# Side-chain swaps in a minibinder against a FeoA-like protein

The target is the ferrous iron transporter FeoA-like domain-containing protein from Cyanobacteriota.

Target sequence: MFDSLTVSGSSLRLLKVGERGVIARIKGTNSTVTEQLTRLGLSPGTSITLEQRFPRFVVRTGKGPLALTQSMIQSIYVRISTL

Starting binder: MKEILERILGKVAEAVLETNGRFSMGYILVGGYDAQFTNKDGIVTISVFDDNAPTLEPLEVLEIPLEELNEEFLEKYLEYAKLPVEEVFIYLEN

Modelled complex:
């Protein structure tokens, strides 16, 4: 039963440039994407800020800016920080 | 890659005709590639990325005058434009 998925936040695609979010969940649809995200240090609890949406999605982390593929963006859910 | 580019070109031409050229940007996800396209100053710029590699540099960049992406252009790529893609997203202008 996947009822636990209903509390997982919003798709990363919805984050606006300049907004901050905390990764709530990563959807494990594909082991390659999951491995890439782990290597980039992106996991639940990680705080990110969207710096650029186009031509490539760029988020800022404690390690600096990271480019994300469309497949990565589709896998990440965030809770958007209002504070 | 040549067939993927033909599919991208067909889908972009289709998008231009469907919106009457009134869009700002969009993207197409197809065959492991992410084609990001913009419409600015009468030029459509298409940047193709490998969706398995999170790089900032595109694999290909194409610049096509908006007016060249017409019905005649689409007819050349029609069989490619009919093929399904994983995702198409277009940001419209008012």
């Amino acid at each position: 039963m996947f009822d636990s998925l209903t509390v997982s936040g919003s798709s990363l695609r919805l984050l606006k440039v300049g907004e901050r979010g905390v990764i709530a969940r990563i959807k494990g649809t594909n082991s390659t994407v999951t491995e890439q995200l782990t290597r980039l240090g992106l996991s639940p609890g990680t705080s990110i800020t969207l710096e650029q949406r186009f031509p490539r999605f760029v988020v800022r982390t404690g390690k600096g800016p990271l480019a994300l593929t469309q497949s990565m963006i589709q896998s990440i859910y965030v809770r958007i920080s209002t504070l | 890659m040549k067939e993927i580019l033909e599919r991208i070109l067909g889908k972009v031409a289709e998008a231009v005709l469907e919106t009457n050229g009134r869009f700002s940007m969009g993207y197409i996800l197809v065959g492991g590639y992410d084609a990001q396209f913009t419409n600015k100053d009468g030029i459509v710029t298409i940047s193709v990325f490998d969706d398995n590699a999170p790089t900032l540099e595109p694999l290909e960049v194409l610049e096509i005058p908006l007016e060249e992406l017409n019905e005649e252009f689409l007819e050349k790529y029609l069989e490619y434009a009919k093929l399904p893609v994983e995702e198409v997203f277009i940001y419209l202008e008012n």

Every structure and outcome here is computed by a prediction model, and none is measured in a lab.

1. The starting binder, our first reference, has no reliable pose, so the contacts of its strand residue Phe49 and loop residue Pro54 are unknown. True or false: F49Q with P54Y boosts predicted affinity? Prediction: false, it goes down. The mutant's pose is also uncertain, so contacts cannot explain the drop, and neither swap can be singled out.

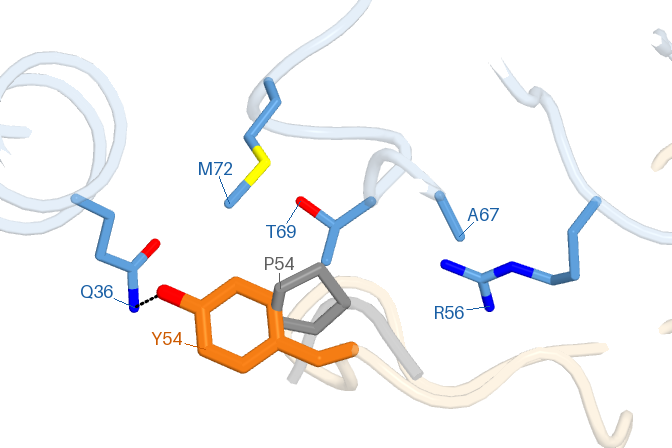
P54Y near target Gln36, Thr69 and Met72, with the old side chain gray, the new one orange and target residues blue. Each close-up shows one of several predicted models, with close polar atoms joined by dashes; the text counts only contacts that most of the models share.

2. Say we engineer T55D into a binder loop, where Thr55 has no assignable contacts. Gain, loss or no real change in modelled binding? Prediction: loss. There is still no trustworthy pose to suggest why, and the start remains the reference.

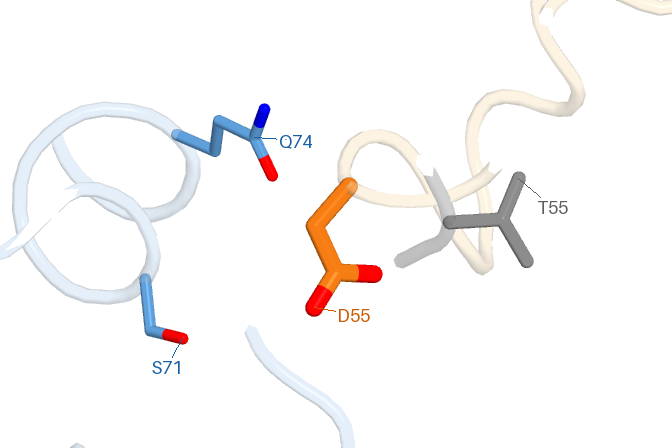
T55D near target Ser71 and Gln74, with the old binder laid onto the new pose.

3. Binder Gln36 sits on strand 2, its partners likewise unknown. Is predicted binding preserved, improved or reduced following Q36S? Prediction: greatly improved. The binder now takes a defined pose, with its Ser36 against target Phe54 and hydrogen-bonded to the backbone of target Pro55. A small polar side chain probably lets this target loop approach closely. The mutant becomes the reference.

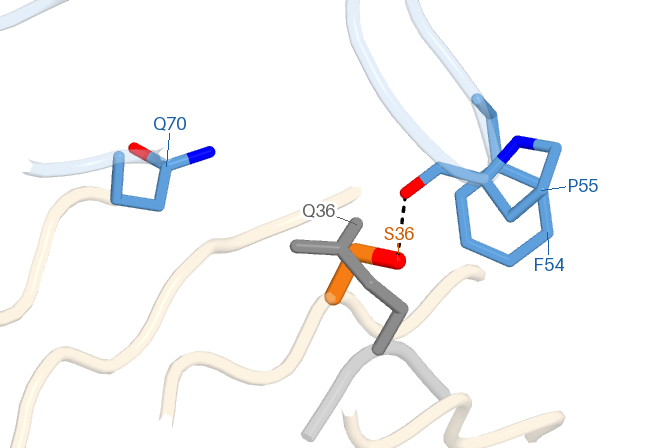
Q36S with target Phe54, Pro55 and Gln70.

4. The binder's loop residue Leu56 rests on target Val58 and Ala67. So if we introduce L56D, does computed binding go down? Prediction: yes, it drops. The aspartate only grazes Ala67, and binder Asp34 loses its hydrogen bond to the backbone of target Gln70. A short, charged group seems ill suited to this nonpolar patch.

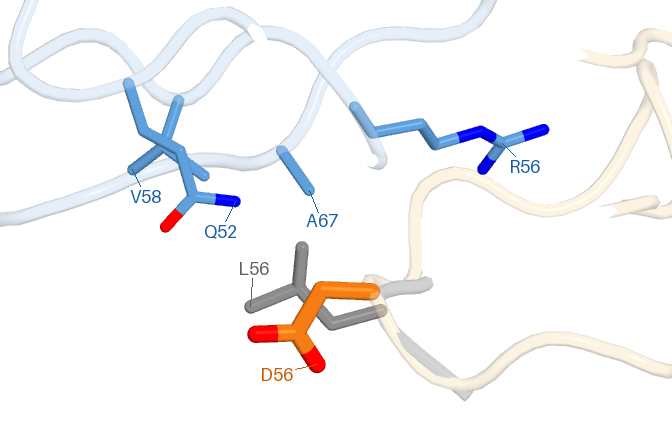
L56D with target Val58 and Ala67.

5. Met25, on binder strand 1, lies against target Arg53 and Phe54. Is M25E favourable or unfavourable for predicted binding? Prediction: favourable. The glutamate forms a salt bridge with Arg53, and binder Tyr27 now also touches that arginine. Charge pairing apparently outweighs the lost Phe54 contact, and the swap joins the reference.

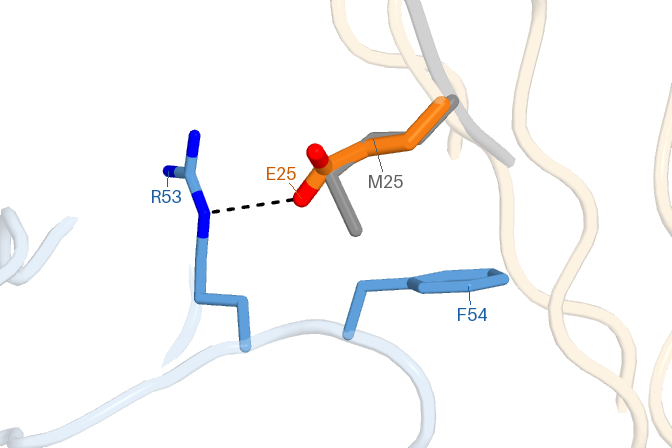
M25E with target Arg53 and Phe54.

6. Binder Thr38, on strand 2, contacts target Phe54, while binder Ser47, on strand 3, just brushes target Phe54 and Pro55. If T38M and S47N are made together, would you expect a stronger or weaker binder? Prediction: stronger. The methionine stays on Phe54, and the asparagine settles against Pro55. Longer side chains may cover this loop better, though neither swap can take the credit alone. Both enter the reference.

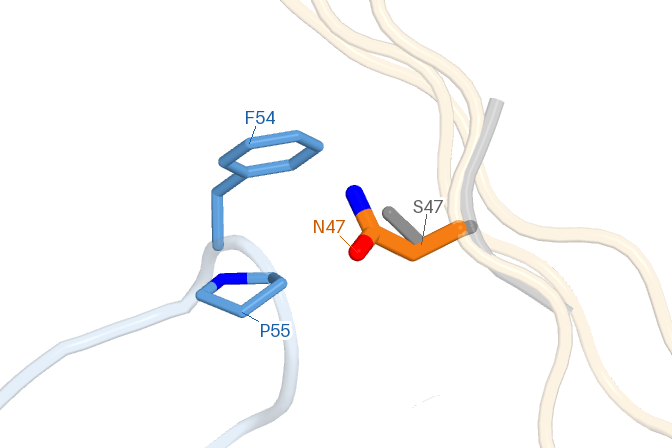
S47N with target Phe54 and Pro55.

7. Binder Leu56 still covers target Val58 and Ala67. True or false: L56W raises modelled affinity? Prediction: false, it stays about level. Tryptophan keeps both contacts and reaches target Pro65, but binder Asp51 loses its backbone hydrogen bond to target Thr69. The gain and loss may cancel, and the reference keeps leucine.

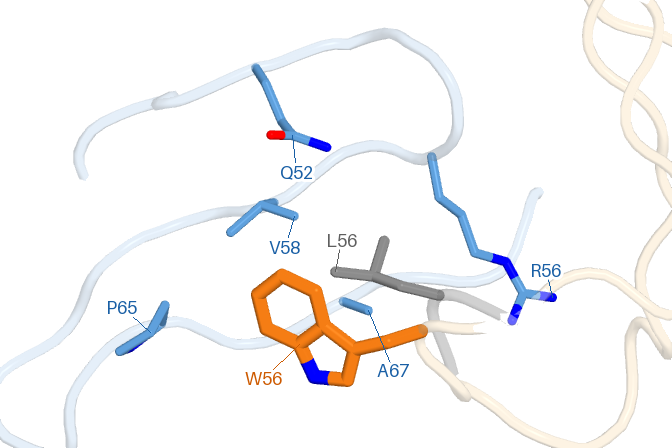
L56W with target Val58, Pro65 and Ala67.

8. Say we make T55S, where binder Thr55 uses its backbone to hydrogen-bond with target Arg56. Gain, loss or no real change in predicted binding? Prediction: no real change. Serine keeps the bond, suggesting that threonine's methyl group adds little. The swap is not carried forward.

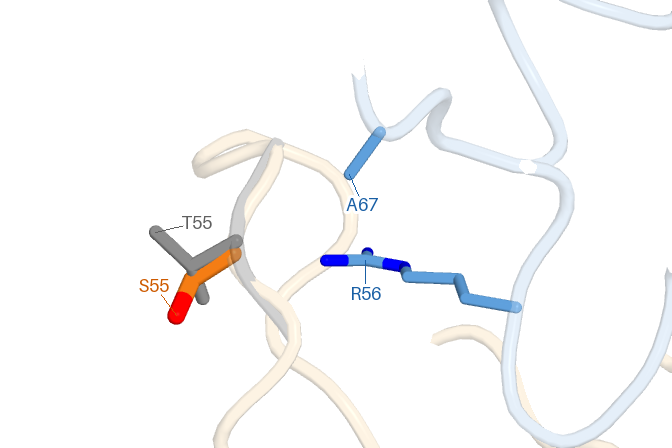
T55S with target Arg56 and Ala67.

9. Tyr27, on binder strand 1, lies against target Arg53, Phe57 and Gln70 and hydrogen-bonds to the Arg53 backbone. Is computed binding preserved, improved or reduced following Y27R? Prediction: sharply reduced. The new arginine keeps the hydrogen bond, but neither it nor binder Glu25 packs against Arg53. Binder loop contacts with target Thr69 and Val58 also go, although binder Glu87 gains contacts with target Gln70 and Gln74. Losing the ring while adding positive charge near target arginines is the likely cost.

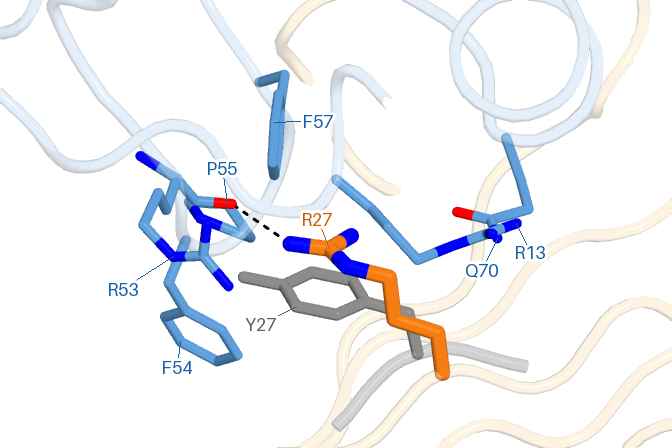
Y27R with target Arg13, Arg53, Phe57 and Gln70.

10. Binder Asn47 sits against target Pro55. If we introduce N47L, does predicted binding go down? Prediction: yes, it falls. Leucine touches both Phe54 and Pro55 of the target. Binder Glu25 and Tyr27 also pick up Phe54, but binder Thr45 loses it, and Tyr27 leaves target Arg53 and Phe57. The extra nonpolar contact seems to come at its neighbours' expense.

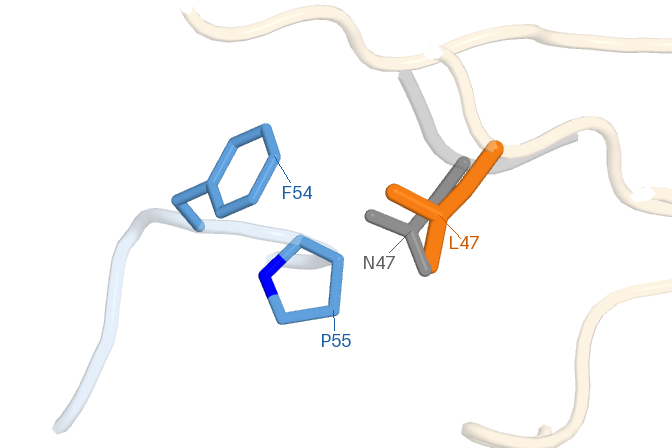
N47L with target Phe54 and Pro55.

11. Binder Ser36 and Thr45, the latter on strand 3, both touch target Phe54, and the serine bonds to the backbone of target Pro55. Is S36V with T45M favourable or unfavourable for modelled binding? Prediction: strongly unfavourable. Both new residues meet Phe54, and valine touches Pro55 without the hydrogen bond, while binder Asn47 shifts from Pro55 to Phe54. The missing hydroxyl is a plausible cause, but the methionine may contribute.

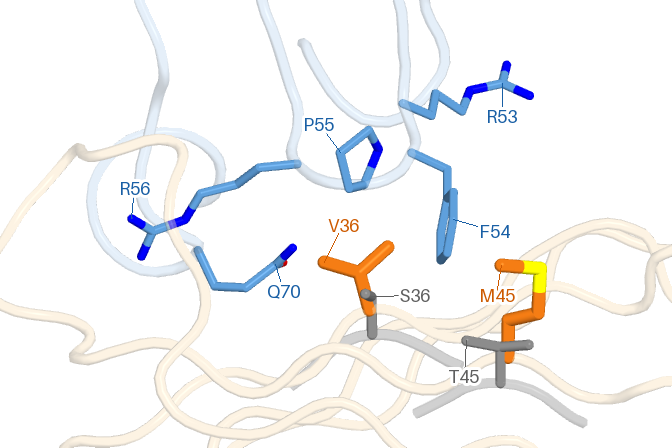
S36V and T45M with target Phe54 and Pro55.

12. Say we put T55D into the current reference, whose Thr55 backbone bonds to target Arg56. Gain, loss or no real change in computed binding? Prediction: no real change. The bond survives, and binder Glu87 adds packing against target Gln74. The same swap hurts in mutant 2, so its effect appears to depend on the surrounding design. Threonine stays.

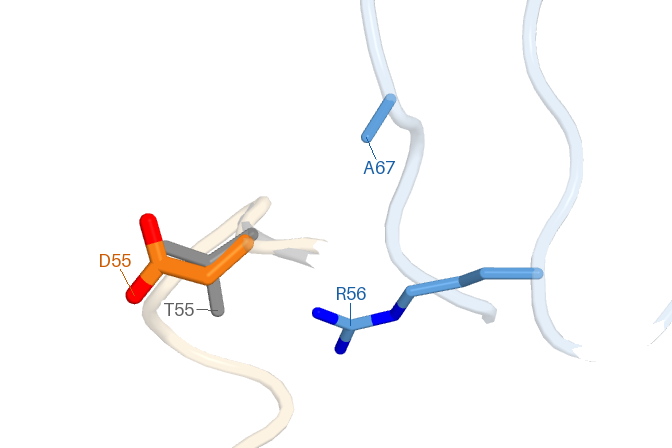
T55D with target Arg56 and Ala67.

13. Asp34, on binder strand 2, forms a salt bridge with target Arg56, touches target Gln70 and hydrogen-bonds to that glutamine's backbone. True or false: D34L boosts predicted affinity? Prediction: false, it falls steeply. Leucine keeps only the Gln70 packing, and binder Glu25 and Tyr27 lose packing against target Arg53. Binder Asp51 takes up a salt bridge with Arg56, but apparently cannot replace the original carboxylate.

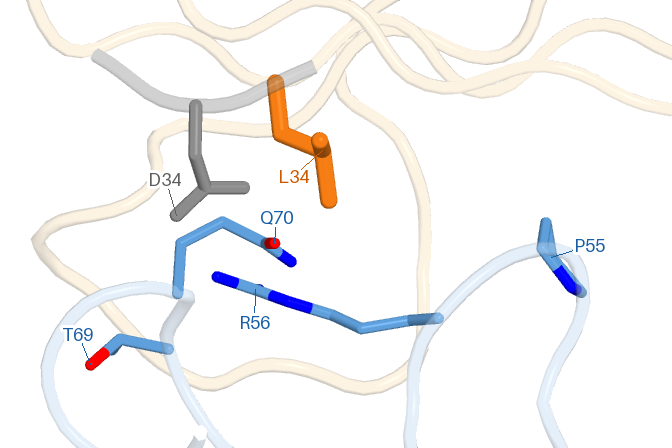
D34L with target Arg56 and Gln70.

14. Say we make Y27E, removing the binder ring that meets target Arg53, Phe57 and Gln70. Gain, loss or no real change in modelled binding? Prediction: loss. Glutamate forms salt bridges with target Arg13 and Arg53, yet gives up the bond to the Arg53 backbone and the packing against Arg53 and Phe57. With both charges faring worse than tyrosine, the ring's fit probably matters more than charge pairing.

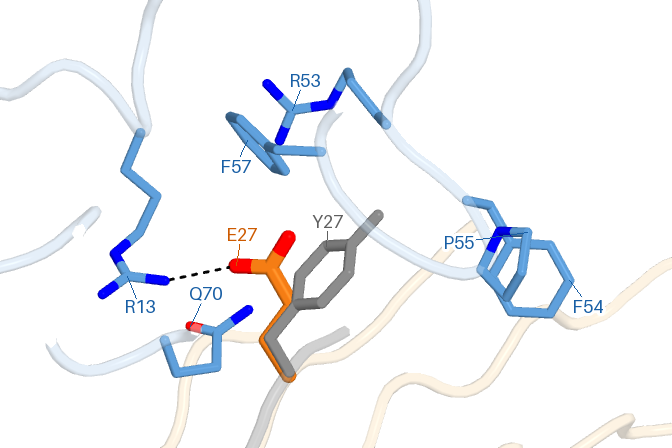
Y27E with target Arg13, Arg53, Phe57 and Gln70.

15. Binder Ser36 touches target Phe54 and bonds to the backbone of target Pro55. Is predicted binding preserved, improved or reduced following S36I? Prediction: greatly reduced. Isoleucine contacts target Phe54 and Arg56 but cannot make that bond, and binder Tyr27 moves from target Arg53 and Phe57 to target Arg13. Alongside the glutamine and valine designs, this suggests that the position needs both small size and a hydroxyl.

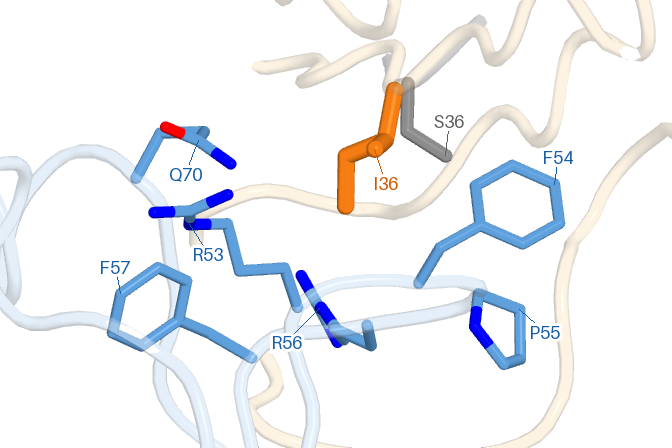
S36I with target Phe54, Pro55 and Arg56.

16. Phe89, on binder strand 5, leans on target Arg13. So if we introduce F89E, does computed binding go down? Prediction: yes, it drops. Glutamate still touches Arg13 but forms no salt bridge, and binder Glu25 and Tyr27 lose contacts with target Arg53. An aromatic face may hold Arg13 better than a carboxylate placed here.

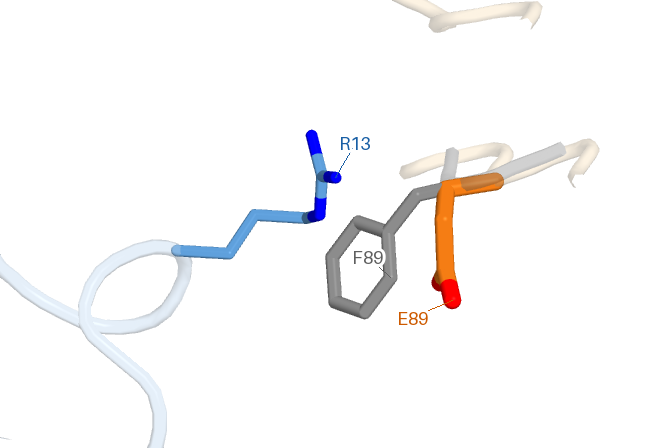
F89E with target Arg13.

17. In a binder loop, Asp51 hydrogen-bonds to target Thr69, Gln70 and Ser71, and the backbone of binder Ala53 bonds to target Arg56. Is D51F with A53N favourable or unfavourable for predicted binding? Prediction: highly unfavourable. Asparagine retains the backbone bond, but phenylalanine merely skims Thr69 and Ser71, and contacts with target Arg53 are lost elsewhere. The vanished aspartate network is the likelier cause, though neither swap is tested alone.

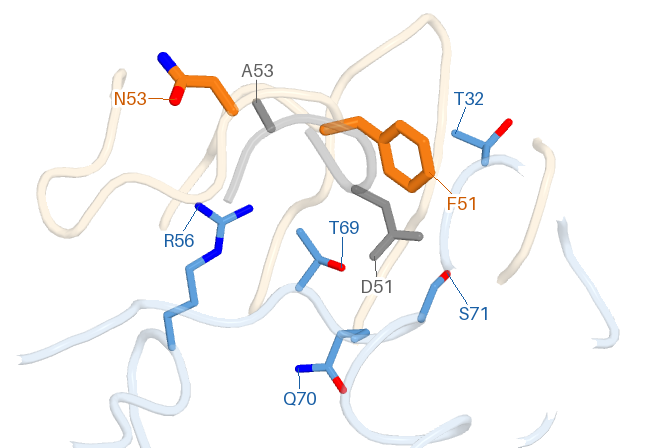
D51F and A53N with target Arg56, Thr69, Gln70 and Ser71.

18. Tyr91, on binder strand 5, bonds to the backbone of target Arg13 and rests against target Arg53. If Y91S is made, would you expect a stronger or weaker binder? Prediction: weaker. Serine makes no lasting target contact, binder Tyr27 loses its packing against Arg53, and binder Leu29 leaves target Gln70. Serine's hydroxyl presumably lacks the reach of tyrosine's.

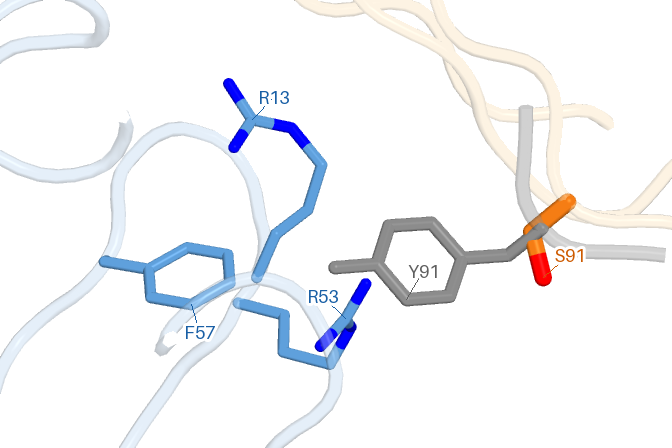
Y91S with target Arg13, Arg53 and Phe57.

The best design overall is mutant 6, which carries M25E, Q36S, T38M and S47N. Its interface is confidently modelled, and it is predicted to bind far better than the start.

Final binder: MKEILERILGKVAEAVLETNGRFSEGYILVGGYDASFMNKDGIVTINVFDDNAPTLEPLEVLEIPLEELNEEFLEKYLEYAKLPVEEVFIYLEN

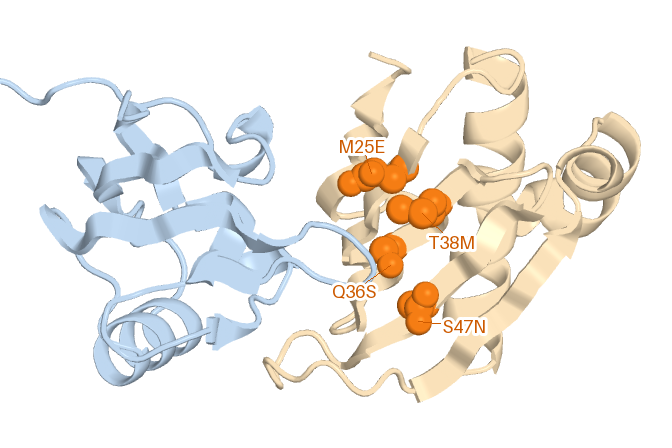
The final complex, with the target pale blue, the binder pale orange and the side chains that differ from the start as orange spheres.

The predictions favour a binder whose strands fit closely against the target loop from Arg53 to Phe57. On the binder, that means a small, hydrogen-bonding Ser36 and acidic Glu25 and Asp34, which pair with target Arg53 and Arg56 respectively. Aromatic side chains at binder positions 27, 89 and 91 suit the surface around target Arg13 and Arg53, and binder Met38 and Asn47 are favoured as a pair over target Phe54 and Pro55.

In the binder's loop, the models favour keeping the Asp51 hydrogen bonds and a hydrophobic residue at position 56, while position 55, which bonds through its backbone, tolerates serine or aspartate in the final design. They argue against bulk at binder position 36, leucine at 34 or 47, aspartate at 56, and trading the aromatic rings at 27, 89 and 91 for charged or small side chains, even beside a target arginine.